# Reading the interface between a minibinder and a DUF35 protein

The target is a bacterial DUF35 domain-containing protein.

Target sequence: MALIERILHAGDARAWHGTIRLEGVYTAGVAGERWLRGLQAGKIYGTRCPRCRYTYVPARRFCERCLGGLDEGAWVEVGPQGTLLSWTRVYLAPDGSRLAHPRTLGLIRLDGADALFIHDLLDDGTPWAVGIRVEAVFRPAPERVGSLRDLQGFRPIR

Starting binder: GNDDEEEKLYAAFQLAQELAERLRARGINVPADELAQAFLELLEEFEPEDDLDVTYTVFEYEDGSVGIVISARKR

Predicted starting complex, target first:
Amino acid sequence: MALIERILHAGDARAWHGTIRLEGVYTAGVAGERWLRGLQAGKIYGTRCPRCRYTYVPARRFCERCLGGLDEGAWVEVGPQGTLLSWTRVYLAPDGSRLAHPRTLGLIRLDGADALFIHDLLDDGTPWAVGIRVEAVFRPAPERVGSLRDLQGFRPIR
Amino acid sequence: GNDDEEEKLYAAFQLAQELAERLRARGINVPADELAQAFLELLEEFEPEDDLDVTYTVFEYEDGSVGIVISARKR
């Protein structure tokens, strides 16, 4: 359990609850070797459930909606273009330290995918706006190592 | 590895964006990076392949301030 507390008060409070389903925490983990080799080849893969047709990205081995496995026949290429749904400035590194230069993360719906995809937005001076079209930018092929960073981020399509 | 840390960051911001949108629908504006910090700490308890149900409780106080408690469990 982690606590976000901006201000705690002893007085009365109204409370409400919700649940967020996180589909694929660290999805590049156990199943991710194939997905990372896809990135090394300049491709982004998802998996499409044959029952409900929901397309996950990154690729997943299980459909939470239908409670069934997703095998090799479920793998589909998604993107590499998409639509920007939101973005945010990030001043924190994963270890909690402060970044000297902030990153911009985008929430992207890749073409052909239903699950939303988060990755860096590459700043080229274009003002970000909801609805702009973006495309994946990969490392040059000789520099790829099978890492998440083989996908550098997304830039606006001109 | 290093990839695991980057994926944790992306997952934390995915959760932060989702919660921020739900808060905004209620007129509550919390910076996404503050939400993301809490989710980063939460996600340290889980493995990369875990699918999670993340629950939250939002306390709205009379002075307009909020308290937010988050937790998660594997499905």
């Amino acid at each position: 359990m982690a606590l976000i507390e901006r201000i705690l008060h002893a007085g009365d409070a109204r409370a409400w609850h919700g649940t967020i389903r996180l589909e694929g925490v660290y999805t590049a983990g156990v199943a991710g070797e194939r997905w990372l080799r896809g990135l090394q080849a300049g491709k982004i893969y998802g998996t499409r459930c044959p029952r409900c047709r929901y397309t996950y990205v990154p690729a997943r081995r299980f459909c939470e909606r239908c409670l069934g496995g997703l095998d090799e026949g479920a793998w589909v290429e998604v993107g590499p273009q998409g639509t920007l749904l939101s973005w945010t400035r990030v001043y924190l590194a994963p270890d909690g330290s402060r970044l000297a230069h902030p990153r911009t993360l985008g929430l992207i719906r890749l073409d052909g995918a239903d699950a939303l995809f988060i990755h860096d937005l590459l700043d080229d001076g274009t003002p970000w706006a909801v609805g702009i079209r973006v495309e994946a930018v990969f490392r040059p092929a000789p520099e790829r190592v099978g890492s998440l960073r083989d996908l550098q981020g997304f830039r606006p399509i001109r | 590895g290093n990839d695991d840390e980057e994926e944790k960051l992306y997952a934390a911001f995915q959760l932060a964006q989702e919660l921020a949108e739900r808060l905004r629908a209620r007129g509550i504006n919390v910076p996404a990076d503050e939400l993301a910090q809490a989710f980063l700490e939460l996600l340290e308890e889980f493995e990369p392949e875990d699918d999670l149900d993340v629950t939250y409780t939002v306390f709205e106080y009379e002075d307009g301030s909020v308290g937010i408690v988050i937790s998660a469990r594997k499905r």

Every structure and binding effect described here comes from computation rather than measurement.

## The binder's helices and first strand

Q: Binder L42, in helix 2, rests on target M1 and A2, while T57, in strand 1, grazes target A15, W16 and H17. What does L42M/T57M do?

A: The step is predicted to be neutral, so the starting binder remains the running best. M42 keeps only target A2, and M57 settles against target H17. The flexible methionines seem to trade one small contact for another.

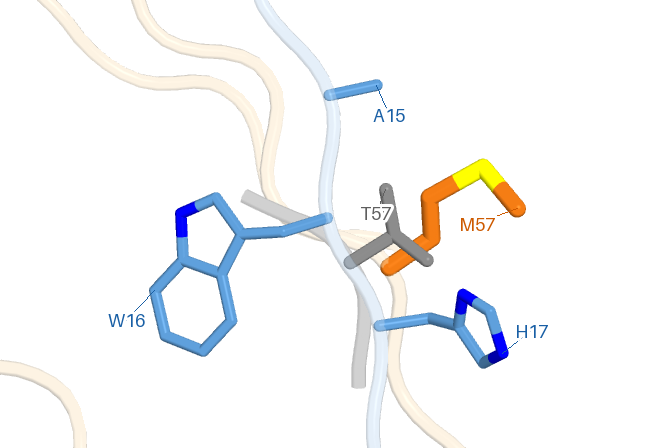
T57M beside target A15, W16 and H17, with the old side chain gray, the new one orange and the target's residues blue. Only one of the repeated predictions is pictured each time, with dashes for its possible hydrogen bonds; a bond that most other predictions lack is treated as absent in the text.

Q: In helix 1, binder Q17 brushes target S86 and T88, and E21 has no lasting partner. How does Q17V/E21M fare?

A: Predicted binding is about the same, and neither swap is kept. V17 lies against target L107, which M21 only just reaches. The added nonpolar contact may be too modest to matter.

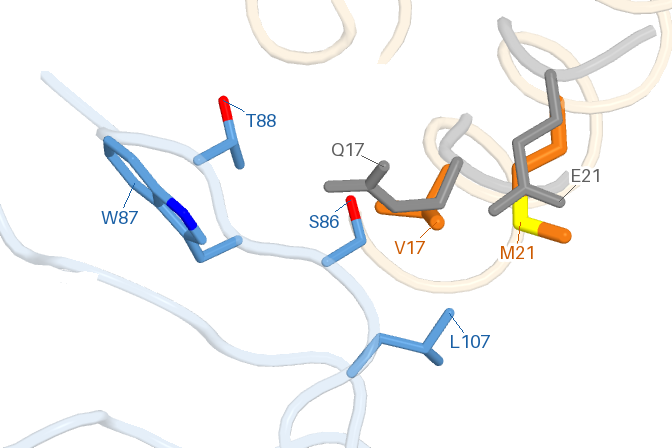
Q17V/E21M with target S86, W87, T88 and L107.

Q: Binder Q14, in helix 1, leans on target I118, and A32, in helix 2, hardly reaches target T88. What follows from Q14R/A32L?

A: This design is predicted to bind much more tightly and becomes the running best. R14 still meets target I118, and L32 now sits against target T88, perhaps filling space that alanine leaves empty. Other contacts shift too, and neither swap can be credited alone.

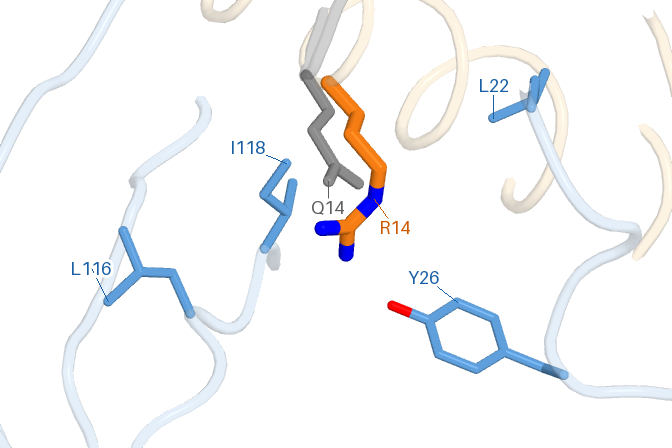
Q14R with target L22, Y26, L116 and I118.

Q: Early in helix 1, binder D3 touches target S147 and L148 and hydrogen-bonds to the latter's backbone. What happens with D3Y?

A: The swap is predicted to weaken binding and is dropped. Y3 contacts target A28 and L36 instead. A small carboxylate suits an exposed backbone NH at the start of a helix, and the ring's new packing probably does not repay the loss of that bond.

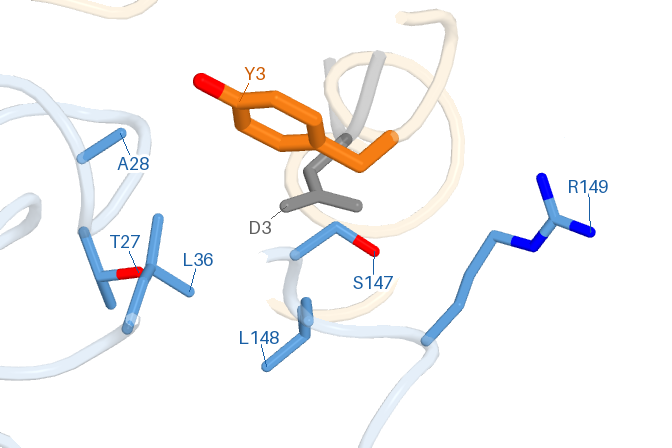
D3Y with target A28, L36, S147 and L148.

Q: Binder Y56, in strand 1, covers target W16, G18, T19 and I20 and pairs with the G18 backbone. The binder's terminal R75 lies against the similarly charged target R21. What comes of Y56L/R75D?

A: The pair is predicted to be strongly deleterious and is set aside. No reliable bound arrangement emerges, so contacts cannot explain the result. Aspartate should ease the charge repulsion, which casts suspicion on the lost aromatic ring.

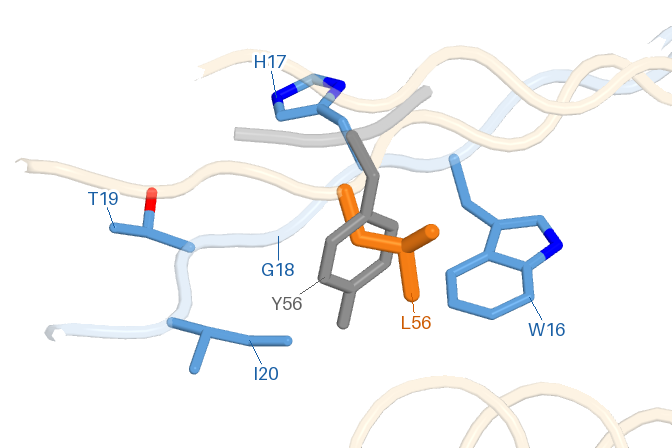
Y56L laid onto the earlier design's pose, with target W16, G18, T19 and I20.

Q: Binder L40, in helix 2, touches target A93 and P94, and T55, in strand 1, touches target T19. What is the effect of L40I/T55N?

A: It is predicted to strengthen binding greatly, and both swaps join the running best. I40 meets target V90, L92 and P94, while N55 hydrogen-bonds to target T19. Binder Q37 and E41 also gain contacts with target Y91 and L92, respectively. A snugger helix, the new bond or both could be responsible.

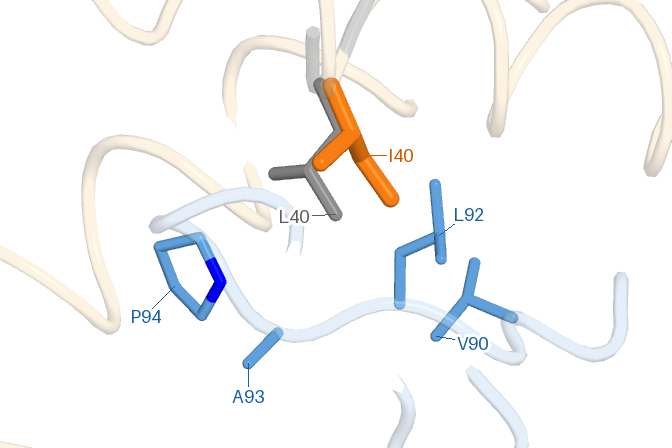
L40I with target V90, L92, A93 and P94.

## Aromatic contacts and their surroundings

Q: Binder F13, in helix 1, spans target S86, W87, T88, L105, G106, L107 and I118. In helix 2, Q37 touches target Y91 and L92 and hydrogen-bonds to the Y91 backbone. Where does F13D/Q37F lead?

A: The variant is predicted to bind far more weakly and is discarded. Its placement on the target is too uncertain to read. Burying a charge on a largely nonpolar surface is probably costly, though F37 also cannot form glutamine's hydrogen bond.

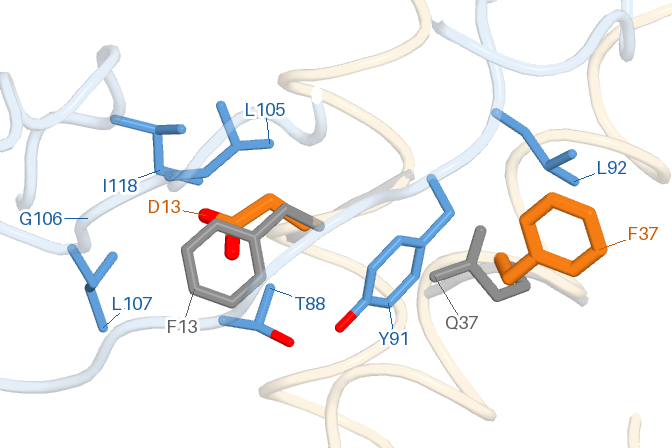
F13D/Q37F with target T88, Y91, L92, L105, L107 and I118.

Q: Binder E44, in helix 2, lies against target D95 and G96. In strand 1, L52 both touches target L22 and pairs with its backbone. What about E44N/L52V?

A: Binding is predicted to weaken sharply, so the running best stands. N44 only skims target P94. V52 keeps the backbone pairing but contacts target V25 instead, and binder A11 loses target L22 as well. Uncovering that leucine is a plausible cause, although N44 may contribute.

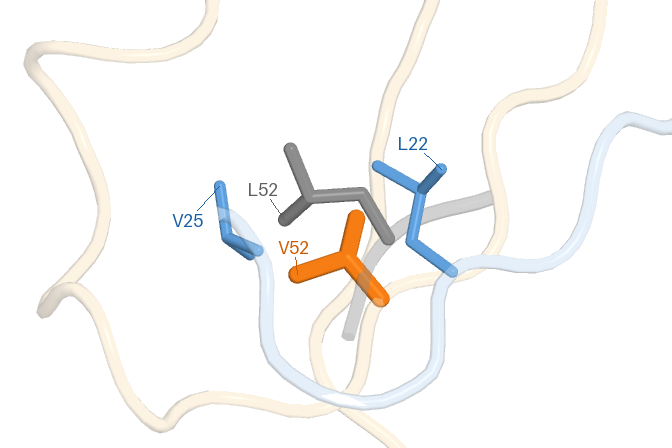
L52V with target L22 and V25.

Q: Binder Y56 still lies across target W16, G18, T19 and I20. What does Y56I do on its own?

A: It is predicted to be deleterious, and tyrosine stays. I56 retains only target I20 and loses the backbone bond to target G18. The broad ring apparently helps hold the paired strands together in a way that a smaller aliphatic group cannot.

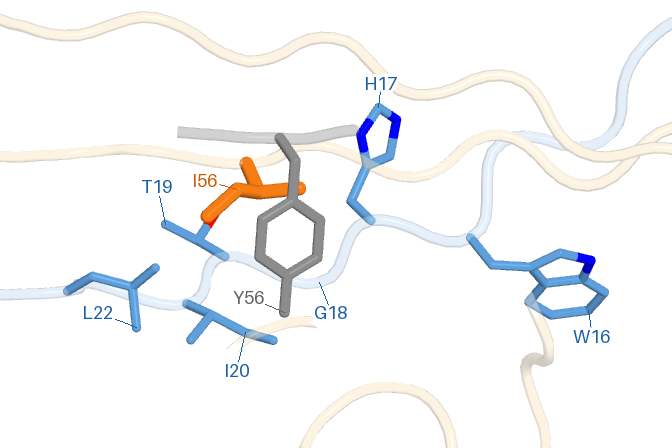
Y56I with target W16, G18, T19 and I20.

Q: In helix 1, binder E5 touches target P94, and E18 touches target I20. How does E5L/E18A compare with the running best?

A: It is predicted to bind much more weakly and is not kept. Without a dependable model of this complex, the cause stays open. Alanine may be too short to reach target I20, or leucine may be ill suited to position 5.

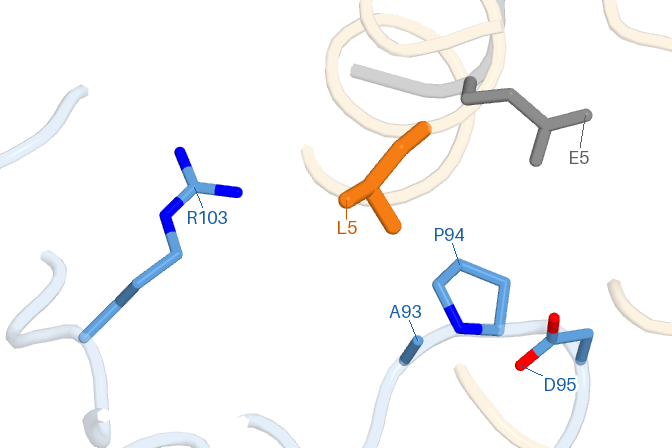
E5L with target A93, P94, D95 and R103.

Q: Binder F13 covers the target sheet around T88 and L105, while F59, in strand 1, rests on target A13 and A15. What does F13I/F59Q bring?

A: The step is predicted to weaken binding, so both phenylalanines stay. I13 holds target T88, L105, L107 and I118 but gives up S86, W87 and G106. Q59 merely brushes target R14 and A15. Reduced packing at either site could account for the loss.

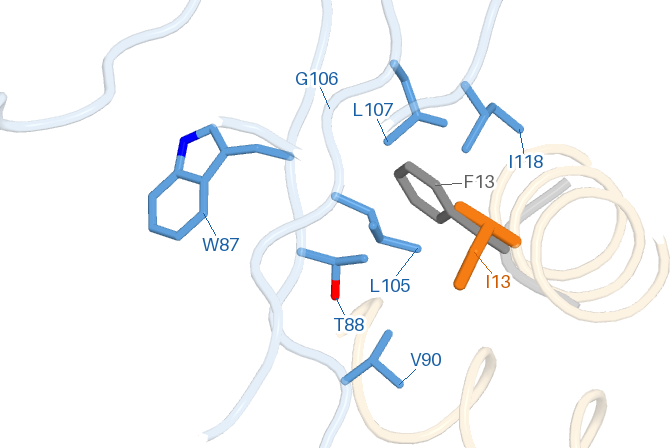
F13I with target W87, T88, L105, G106, L107 and I118.

## The target's loops and N-terminal stretch

Q: Binder E44 still sits against target D95 and G96. What is the outcome of E44S?

A: The swap is predicted to be beneficial and enters the running best. S44 keeps touching target D95, and binder D3 and D4 gain hydrogen bonds to target S147 and T27, respectively. Serine probably relieves repulsion between two acids while preserving contact. The earlier asparagine also removes the charge, but it loses that contact and comes paired with L52V.

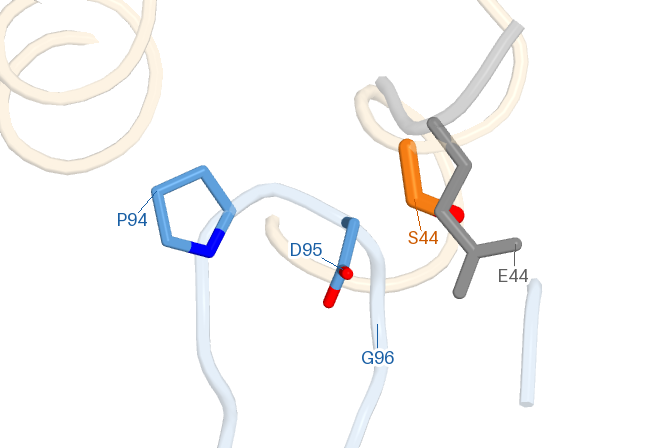
E44S with target P94, D95 and G96.

Q: Binder E49, in the loop after helix 2, leans on target Y26. Does E49Q matter?

A: It is predicted to be neutral and is not carried forward. Q49 touches the same tyrosine, suggesting that this contact does not depend on charge.

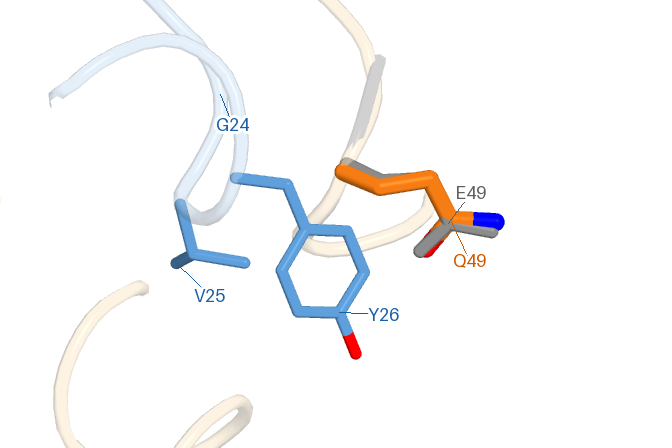
E49Q with target G24, V25 and Y26.

Q: Binder Y61, in strand 1, contacts target A13, and V69, in strand 2, grazes target L3 and I4. What results from Y61I/V69R?

A: The design is predicted to bind more weakly and is dropped. I61 shifts to target L8, and R69 forms a salt bridge with target E5. Meanwhile, binder F59 loses target A13, and binder E60 loses its hydrogen bond to target W16. Loosening strand 1 may outweigh the new charge pair.

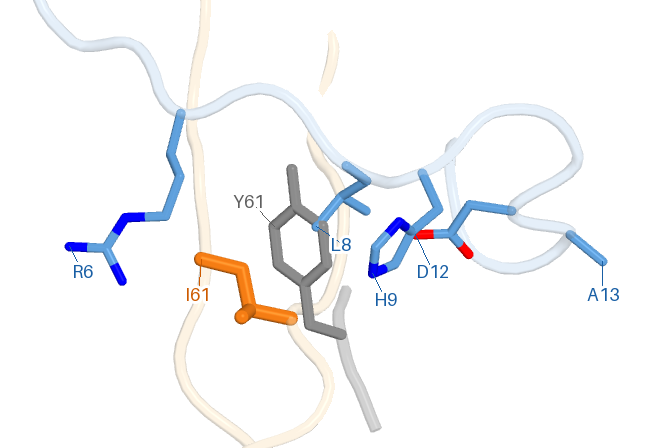
Y61I with target L8, H9, D12 and A13.

Q: Binder L9, in helix 1, nestles against target R103 and L105, and E41, in helix 2, meets target L92. How does L9K/E41A turn out?

A: It is predicted to be highly deleterious, and the running best is unchanged. No trustworthy contacts can be assigned. Lysine would put a positive charge beside target R103, and alanine would offer target L92 less surface, so either could be at fault.

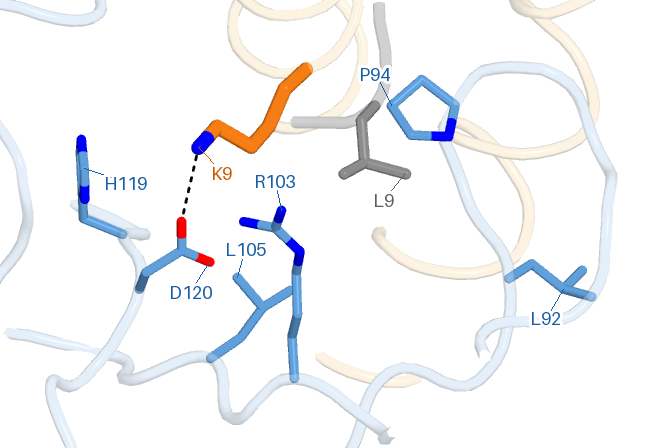
L9K with target L92, P94, R103 and L105.

Q: Binder E5 touches target P94 from helix 1, and N55 hydrogen-bonds to target T19 from strand 1. What does E5W/N55R change?

A: This pair is predicted to weaken binding greatly and is left behind. W5 spreads over target A93, P94, L99 and R103, but R55 only skims target G18 and T19. Binder D3 also loses its bonds to target S147 and L148. The extra packing seems unable to replace well-placed hydrogen bonds.

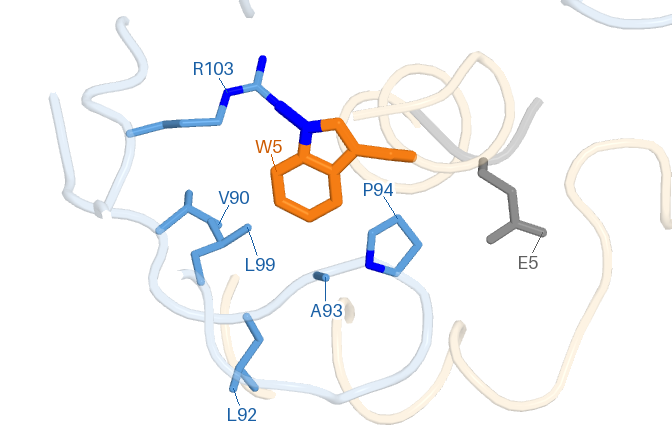
E5W with target A93, P94, L99 and R103.

Q: Binder E60, in strand 1, pairs with the backbone of target R14 and hydrogen-bonds to target W16. In strand 2, I70 has no consistent partner. What follows from E60S/I70V?

A: Predicted binding hardly changes, and neither swap is adopted. S60 keeps the backbone pairing without the bond to target W16, while V70 lightly touches target A2 and I4. The glutamate side chain therefore looks dispensable.

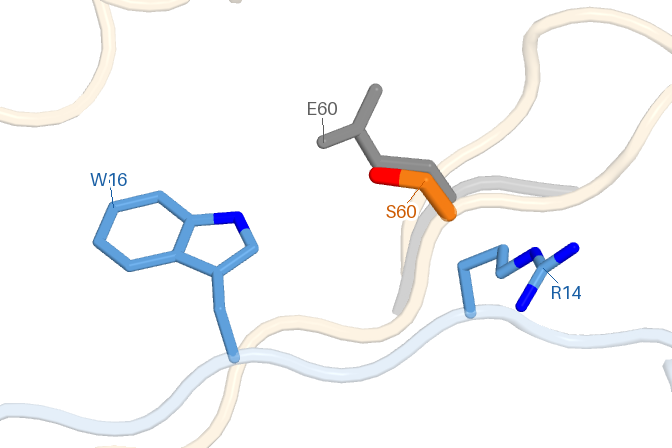
E60S with target R14 and W16.

## The target sheet beneath helix 1

Q: Binder Q17 now hydrogen-bonds to target S86 and touches target L107, while L42, in helix 2, just reaches target A2. What happens with Q17M/L42P?

A: The variant is predicted to bind far more weakly and is set aside. M17 contacts target L107 and I118 without the hydrogen bond, and P42 rests on target A2. Since valine at 17 and methionine at 42 are tolerated in earlier steps, proline's disruption of a helix is the likelier cause, though it is not tested alone.

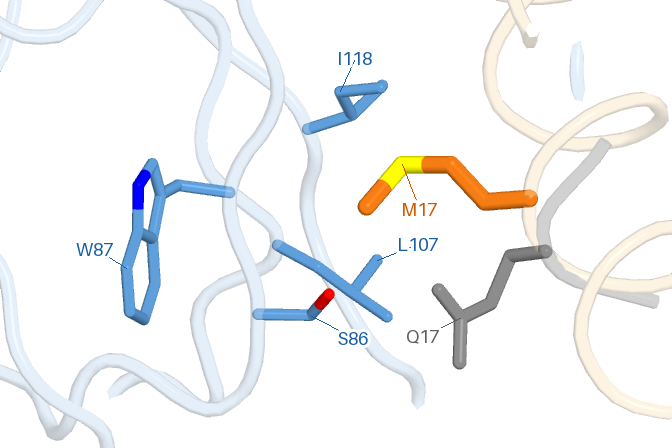
Q17M with target S86, W87, L107 and I118.

Q: In helix 1, binder D4 hydrogen-bonds to target T27. Binder Y10 fits among target L105, I118, H119 and L148 and hydrogen-bonds to target D120 and R149. What is the effect of D4S/Y10A?

A: The step is predicted to be deleterious and is not kept. S4 has no stable contact, and A10 reaches only target I118. The D4 side-chain bond also disappears in neutral steps, so losing the tyrosine probably matters more.

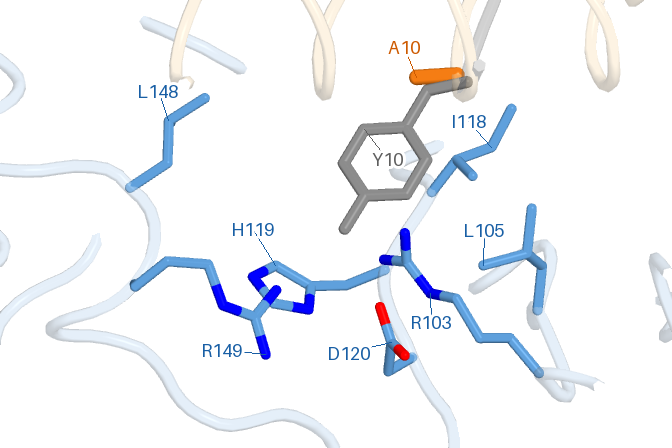
Y10A with target L105, I118, H119, D120, L148 and R149.

## The whole interface

The best design overall carries Q14R/A32L/L40I/E44S/T55N. It is predicted to bind much more tightly than the starting binder, with a confidently modelled interface.

Final binder: GNDDEEEKLYAAFRLAQELAERLRARGINVPLDELAQAFIELLSEFEPEDDLDVNYTVFEYEDGSVGIVISARKR

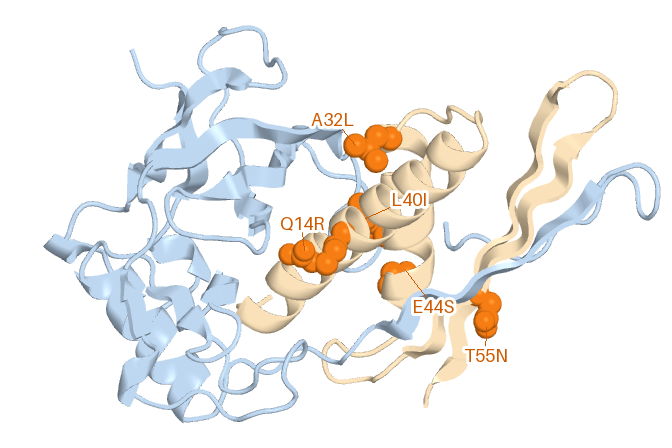
The final complex, with the target pale blue, the binder pale orange and the side chains that differ from the start as orange spheres.

The predictions favor aromatic side chains at binder positions 10, 13 and 56. Y10 and F13 cover the target sheet around L105 and I118, while Y56 lies along the target strand from W16 to I20. Of these, only Y56 is tested by a lone swap. Around them, the favored design places nonpolar L9, L32, I40 and L52 against target L105, T88, V90 and L22, respectively, and binder R14 reaches across target I118 to the backbone of target L116.

At the polar sites, the predictions favor short side chains: binder D3 at target S147 and L148, N55 at target T19, and an uncharged S44 beside target D95. Binder positions 49, 57 and 60 appear more forgiving.

The predictions disfavor shrinking the central aromatic residues or exchanging hydrogen bonds for bulk. Judging from paired swaps, they also argue against a charge at binder position 9 or 13, a large nonpolar group at position 5, and proline within helix 2.